Biochemist: The target is the thiol-disulfide oxidoreductase ResA: MDVRGRPVSLAALRGKVVIVDFWATWCPPCVMEVPTFKKLHATYRDRGLEIIAISLDEDEREVKTFIQKHAIPYTVILGDEQIAEKFGALTGLPMTFFIDRKGRIRAEHAGFMDEEDFVREVERLLSES

The starting minibinder has 63 residues: SKYGYKPLMVFFSKDKKKVIKEAKKYRKENGIENLSDEEIEERMKFSREKYGGRYVFNVYRKQ

A model of the two together, with the target as the first chain:
């Protein structure tokens, strides 16, 4: 379930390129990436890109307010330390993982990334069969 | 960025020593000016009250 109450299915993500991004509303570099994610969603959703933003905020209300304020169109999930631990993202934000159409993690990045770096990774993975 | 600084990364943990260790490692790996443990600690001195018992440290790059 995402924070809007919509179901999130791992099976439905197979065949898509996935960005998994760990973030928080109180994380300045994370907030700076939001415009980039909105552009990526608008540009690549119909070509098979899925963005899954996992918030490490403790208060779901803060996340819901942030989503509304920033008009976030992509999937946002309230996460916890257990999910972050499975990805190795326990102590630093943002952490970004790029997942290919077969569900393989192909790249990861610690810290802020510029739009052009995101586009390069997404285009590379989308071009693969 | 504002005032010539760009935010890059945020480290956080209930364990203060872990935040200091990870912040120093990240700064070294990314060519950012070193800080002493005391300087990092001073910048975090109110973070536990604000962030639910967690120490929080922001890393910026000077533009």
């Amino acid at each position: 379930m995402d924070v809007r109450g919509r179901p999130v299915s791992l099976a439905a993500l197979r065949g898509k390129v996935v960005i998994v991004d760990f973030w928080a509303t109180w994380c300045p570099p994370c907030v700076m990436e939001v415009p980039t994610f909105k552009k990526l969603h608008a540009t690549y959703r119909d070509r098979g890109l899925e963005i899954i933003a996992i918030s490490l905020d403790e208060d779901e209300r803060e996340v819901k307010t942030f989503i509304q304020k920033h008009a976030i169109p992509y999937t946002v999930i309230l996460g916890d330390e257990q999910i972050a631990e499975k990805f190795g993202a326990l102590t630093g934000l943002p952490m970004t993982f790029f997942i290919d159409r077969k569900g393989r993690i192909r790249a990861e990045h610690a810290g802020f990334m510029d739009e052009e770096d995101f586009v390069r990774e997404v285009e590379r993975l989308l071009s693969e069969s | 960025s504002k005032y010539g600084y760009k935010p890059l990364m945020v480290f956080f943990s209930k364990d203060k020593k872990k935040v200091i260790k990870e912040a120093k490692k990240y700064r070294k790996e990314n060519g950012i000016e070193n800080l002493s443990d005391e300087e990092i600690e001073e910048r975090m001195k109110f973070s536990r009250e604000k962030y639910g018992g967690r120490y929080v440290f922001n890393v910026y790059r000077k533009q």

Where do they meet?

Structural biologist: The binder's first strand makes backbone hydrogen bonds to target Thr91, Leu93 and Phe112, beside the patch formed by target Trp26, Cys27, Pro28 and Pro29. Every structure and binding outcome here is computed, and none is measured.

Biochemist: Where does F12L, on that strand, stand against its parent, the starting design?

Structural biologist: Level, as predicted. Leucine keeps the backbone bond to target Thr91 and packs against Trp26 and Leu93, but gives up phenylalanine's contacts with Leu56, Leu90 and Gly92. The ring seems dispensable, though the parent stays.

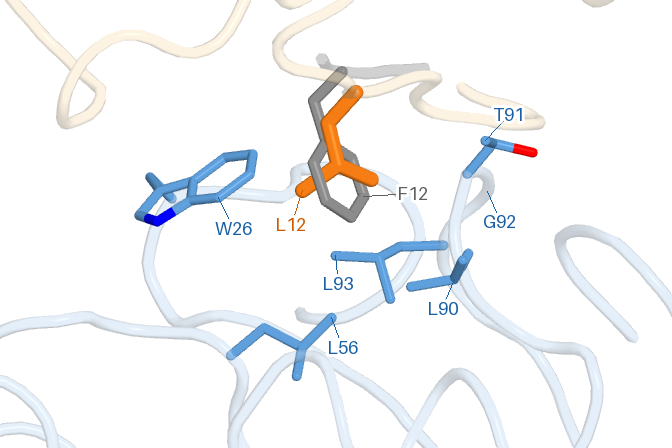
F12L near target Trp26, Thr91 and Leu93, with the old side chain gray, the new one orange and target residues blue. Throughout, dashed lines are the polar contacts of just the one model drawn; only those that persist from model to model count as bonds in the text.

Biochemist: Is M9K harmful or helpful?

Structural biologist: Harmful, by prediction. Met9 lies against target Gly92, Leu93 and Ala110, whereas the lysine mutant cannot be placed reliably. A charge probably suits that nonpolar surface poorly.

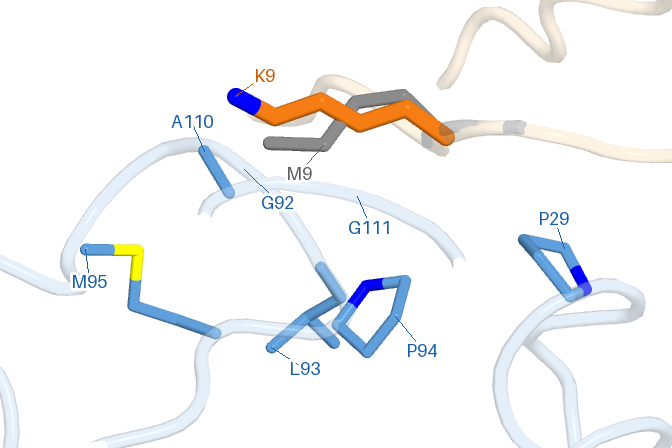
M9K near target Gly92, Leu93 and Ala110.

Biochemist: Does F11Y bind more tightly?

Structural biologist: No, predicted binding is essentially unchanged. Phe11 touches target Gly92, and tyrosine also reaches Thr91, to no evident benefit.

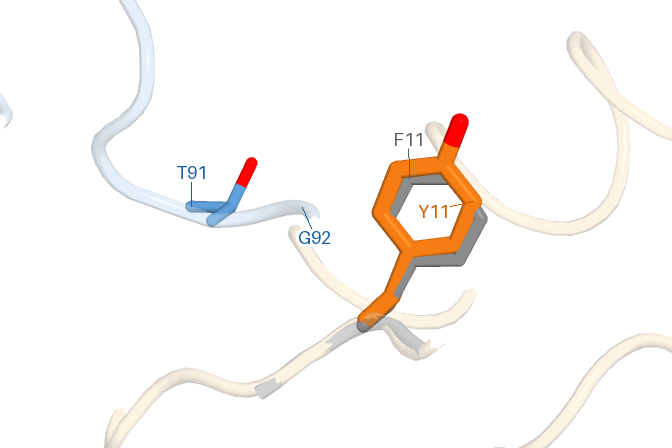
F11Y beside target Thr91 and Gly92.

Biochemist: Where does the loop swap Y51M land?

Structural biologist: It is predicted to come out ahead, and becomes the parent. Both side chains rest on target Trp26, while binder Tyr26 gains contact with target Ala110. Flexible methionine may fit the indole more easily here, but the contacts don't settle it.

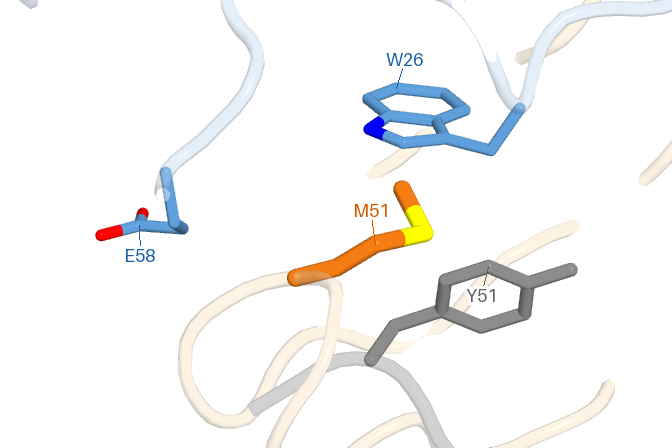
Y51M near target Trp26 and Glu58.

Biochemist: Does V10T, back on the first strand, help or hurt?

Structural biologist: It helps in the model, and is carried forward. Threonine keeps valine's backbone bond to target Leu93 and its packing on Cys27 and Pro29, and adds Trp26. Binder Met9, Val56 and Asn58 also gain contacts, although binder Tyr26 loses its own. A similar shape with a hydroxyl may seat the strand better.

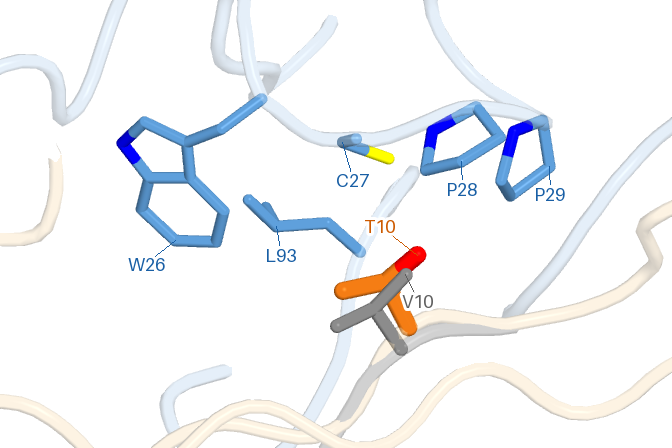
V10T among target Trp26, Cys27, Pro29 and Leu93.

Biochemist: Is binding tighter with F12L+M51Y?

Structural biologist: Yes, it is predicted to be tighter, making this the parent. Leu12 holds target Thr91, Gly92 and Leu93 but drops Trp26, Leu56 and Leu90; the restored Tyr51 lies on Trp26 as methionine did. Neither swap can take the credit alone. Given the earlier results at both positions, their effects may depend on each other or on binder Thr10.

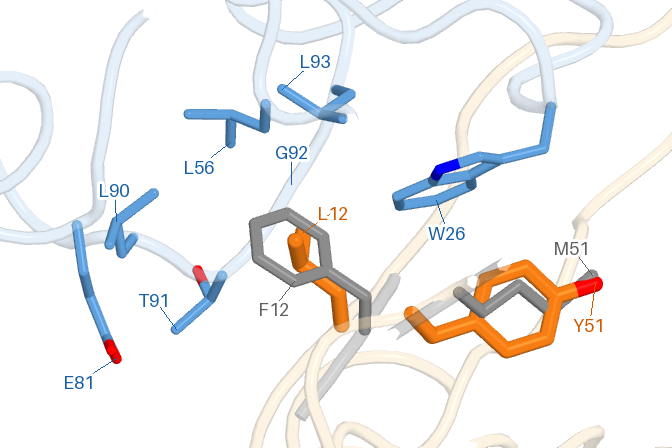
F12L+M51Y with target Trp26, Thr91, Gly92 and Leu93.

Biochemist: How does Y51S compare?

Structural biologist: It falls far behind in the prediction. Serine still touches target Trp26, but binder Lys50 stops packing there. Serine presumably covers too little of the indole, which tyrosine and methionine can both span.

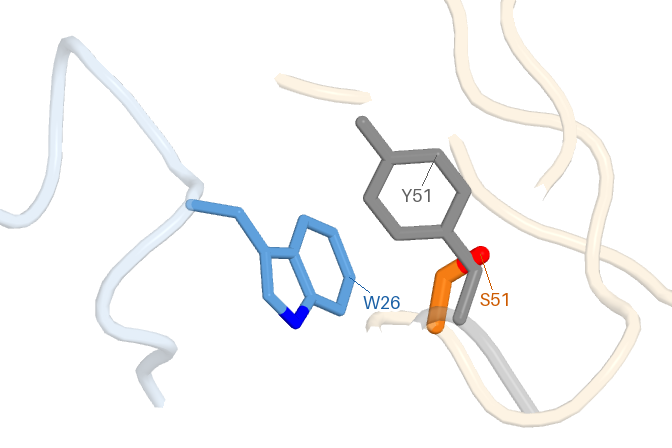
Y51S beside target Trp26.

Biochemist: Is N58F, on the third strand, a help or a hindrance?

Structural biologist: A severe hindrance, as modelled. Phenylalanine meets target Pro28 as asparagine does, but binder Lys50 loses both its packing and its backbone hydrogen bond with target Trp26. The bulk may push that loop away.

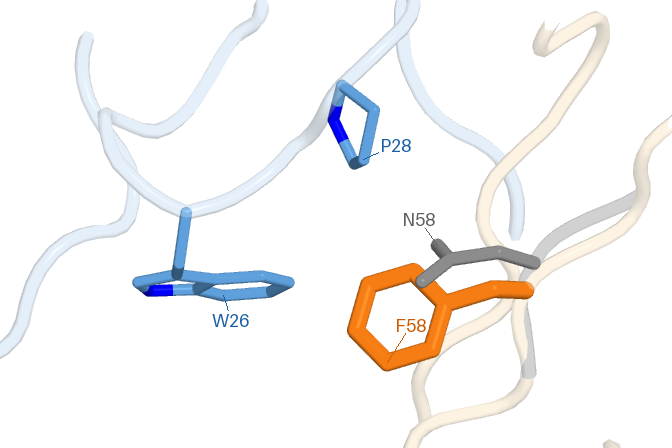
N58F near target Trp26 and Pro28.

Biochemist: Does E22Q, in the first helix, tighten binding?

Structural biologist: No, expected binding is about the same. Glutamate has no lasting contact with the target, while glutamine packs against Thr91 and hydrogen-bonds to it. An exposed bond like that may merely replace one to water.

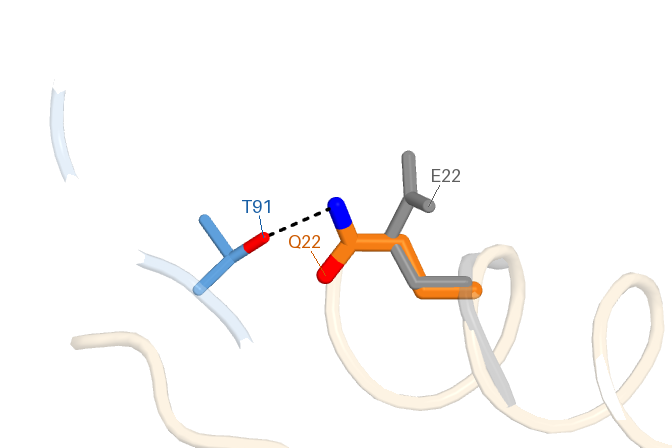
E22Q beside target Thr91.

Biochemist: Where does L12N stand?

Structural biologist: Far behind the parent, by prediction. Asparagine keeps the backbone bond to target Thr91, adds another hydrogen bond there and touches Trp26. However, leucine's packing on target Thr91, Gly92 and Leu93 disappears, as does binder Lys50's hold on Trp26. Since phenylalanine and leucine both serve, this spot appears to need a hydrophobe.

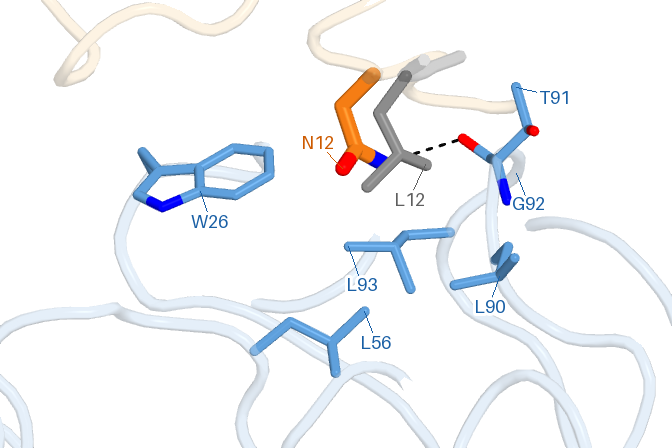
L12N among target Trp26, Thr91, Gly92 and Leu93.

Biochemist: Is K50R good or bad for the complex?

Structural biologist: Neither; it is modelled as roughly neutral. Arginine preserves the packing and the backbone hydrogen bond with target Trp26, so either long, basic side chain seems adequate.

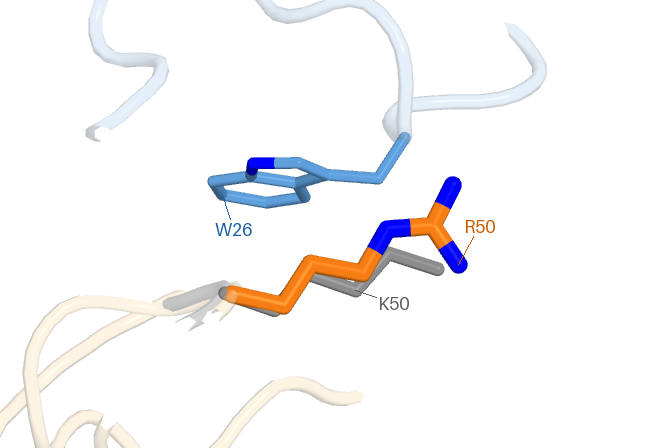
K50R beside target Trp26.

Biochemist: Does T10I bind more tightly?

Structural biologist: No, predicted binding is much weaker. Isoleucine retains target Cys27 and the backbone bond to Leu93, and adds Pro29. But binder Leu12 loses its packing on target Thr91 and Gly92, and binder Lys50 its bond to Trp26. Larger than valine or threonine, isoleucine may wedge the surfaces apart.

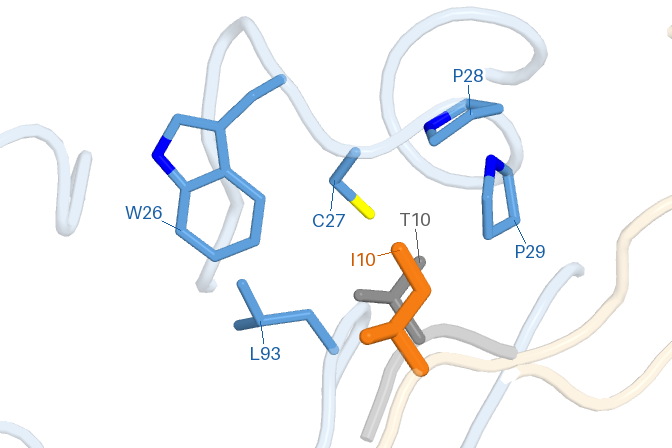
T10I among target Cys27, Pro29 and Leu93.

Biochemist: How does Y51R fare against the parent?

Structural biologist: It is predicted to trail. Arginine lies on target Trp26 just as tyrosine does, so the contacts offer no explanation. An uncharged side chain may simply suit that surface better.

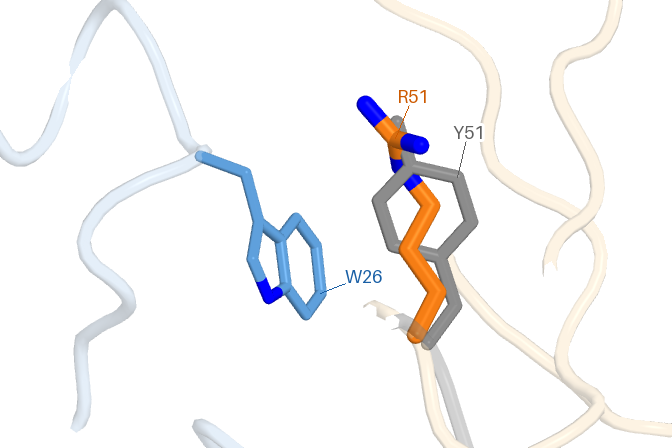
Y51R beside target Trp26.

Biochemist: Is L8F, on the first strand, helpful or harmful?

Structural biologist: Harmful, in the model. Leu8 makes a backbone bond to target Phe112; phenylalanine keeps it and adds packing on that residue. The extra contact doesn't pay, and the reason is unclear.

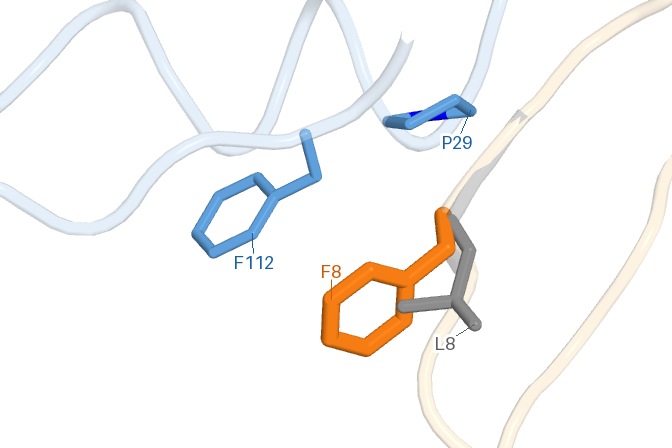
L8F near target Pro29 and Phe112.

Biochemist: Does L8H+G52R strengthen binding?

Structural biologist: No, it is expected to weaken it greatly. His8 keeps the backbone bond and packs on target Phe112, while Arg52 presses against target Glu58, which glycine only grazes. Binder Lys50 lets go of target Trp26. Replacing glycine might distort the loop, but the two swaps can't be separated.

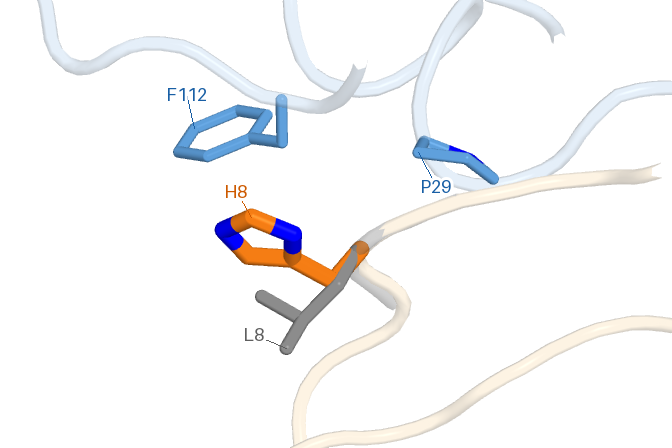
L8H near target Pro29 and Phe112.

Biochemist: And where does L8Y fall?

Structural biologist: Behind the parent, as computed. Tyrosine also keeps the backbone bond and adds packing on target Phe112. Together with phenylalanine, it suggests that a ring fits this position less well than leucine.

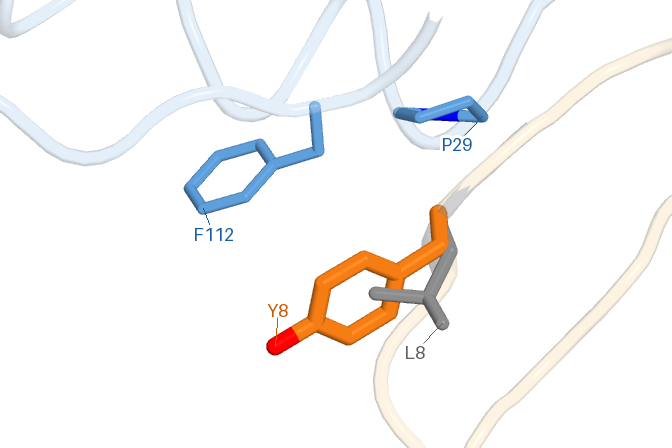
L8Y near target Pro29 and Phe112.

Biochemist: What does K6Y+E22N do to the complex?

Structural biologist: The predicted harm is large. Lys6, on the first strand, forms a salt bridge with target Asp114 and packs on Met32 and Phe112; tyrosine keeps only Met32. Asn22 gains a hydrogen bond to target Thr91, while binder Lys50 loses Trp26. The missing salt bridge is a plausible cause, though neither swap is tested alone.

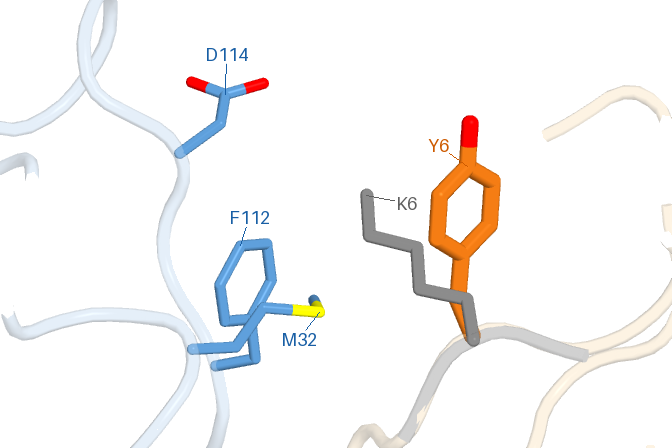
K6Y near target Met32, Phe112 and Asp114.

Biochemist: Is F11M+N58D a tighter binder?

Structural biologist: No, predicted binding hardly moves. Methionine, like phenylalanine, only brushes target Thr91 and Gly92, and aspartate replaces asparagine against target Pro28. Both seem tolerated, at least together, perhaps because position 11 is peripheral and position 58 stays small.

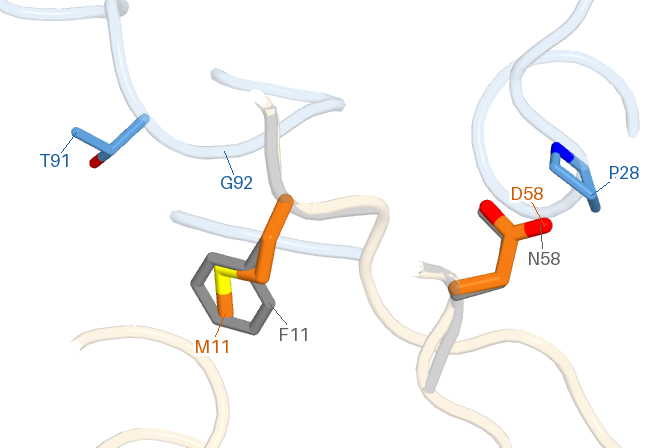
F11M+N58D with target Pro28, Thr91 and Gly92.

Biochemist: Where does V56I, on the third strand, stand?

Structural biologist: Level with the parent, by prediction. Both residues pack on target Trp26, and the extra carbon makes no apparent difference.

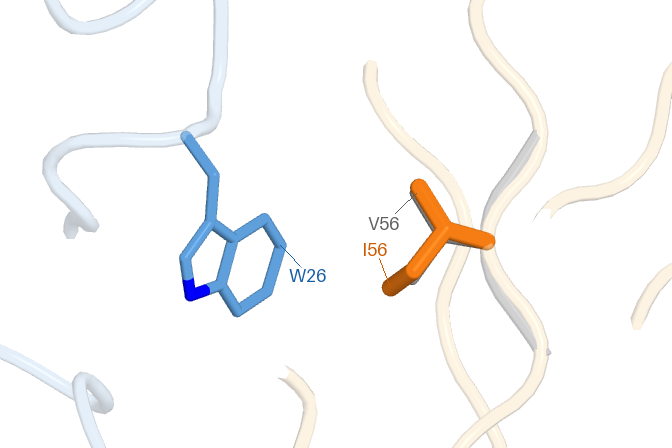
V56I beside target Trp26.

Biochemist: Which design is best overall?

Structural biologist: The one carrying V10T+F12L, with position 51 back at tyrosine. It is predicted to bind far better than the start, with a confidently modelled interface.

Its sequence is: SKYGYKPLMTFLSKDKKKVIKEAKKYRKENGIENLSDEEIEERMKFSREKYGGRYVFNVYRKQ

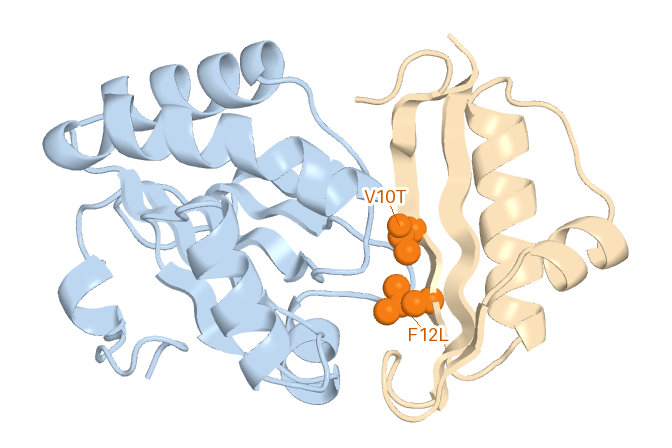
The final complex, with the target pale blue, the binder pale orange and side chains that differ from the start as orange spheres.

Biochemist: So what does this target want from a binder?

Structural biologist: The predictions favor a strand whose backbone bonds to target Phe112, Leu93 and Thr91 through binder positions 8, 10 and 12. They prefer leucine at 8, methionine over lysine at 9, compact threonine at 10 and a hydrophobe at 12. Binder Pro7 covers target Pro28, Pro29 and Met32.

Target Trp26 is the other anchor, best met by lysine or arginine at binder position 50, a large uncharged residue at 51 and valine or isoleucine at 56. Salt bridges border the site: binder Lys6 with target Asp114, Lys14 with Glu81, and Arg54 with Glu58 and Glu81, though none is tested in isolation. Binder positions 11 and 22 look more forgiving.

The predictions argue against rings at 8, lysine at 9, extra bulk at 10 or 58, asparagine at 12, and serine or arginine at 51. A new contact is a poor trade when the binder's loop loses its hold on target Trp26.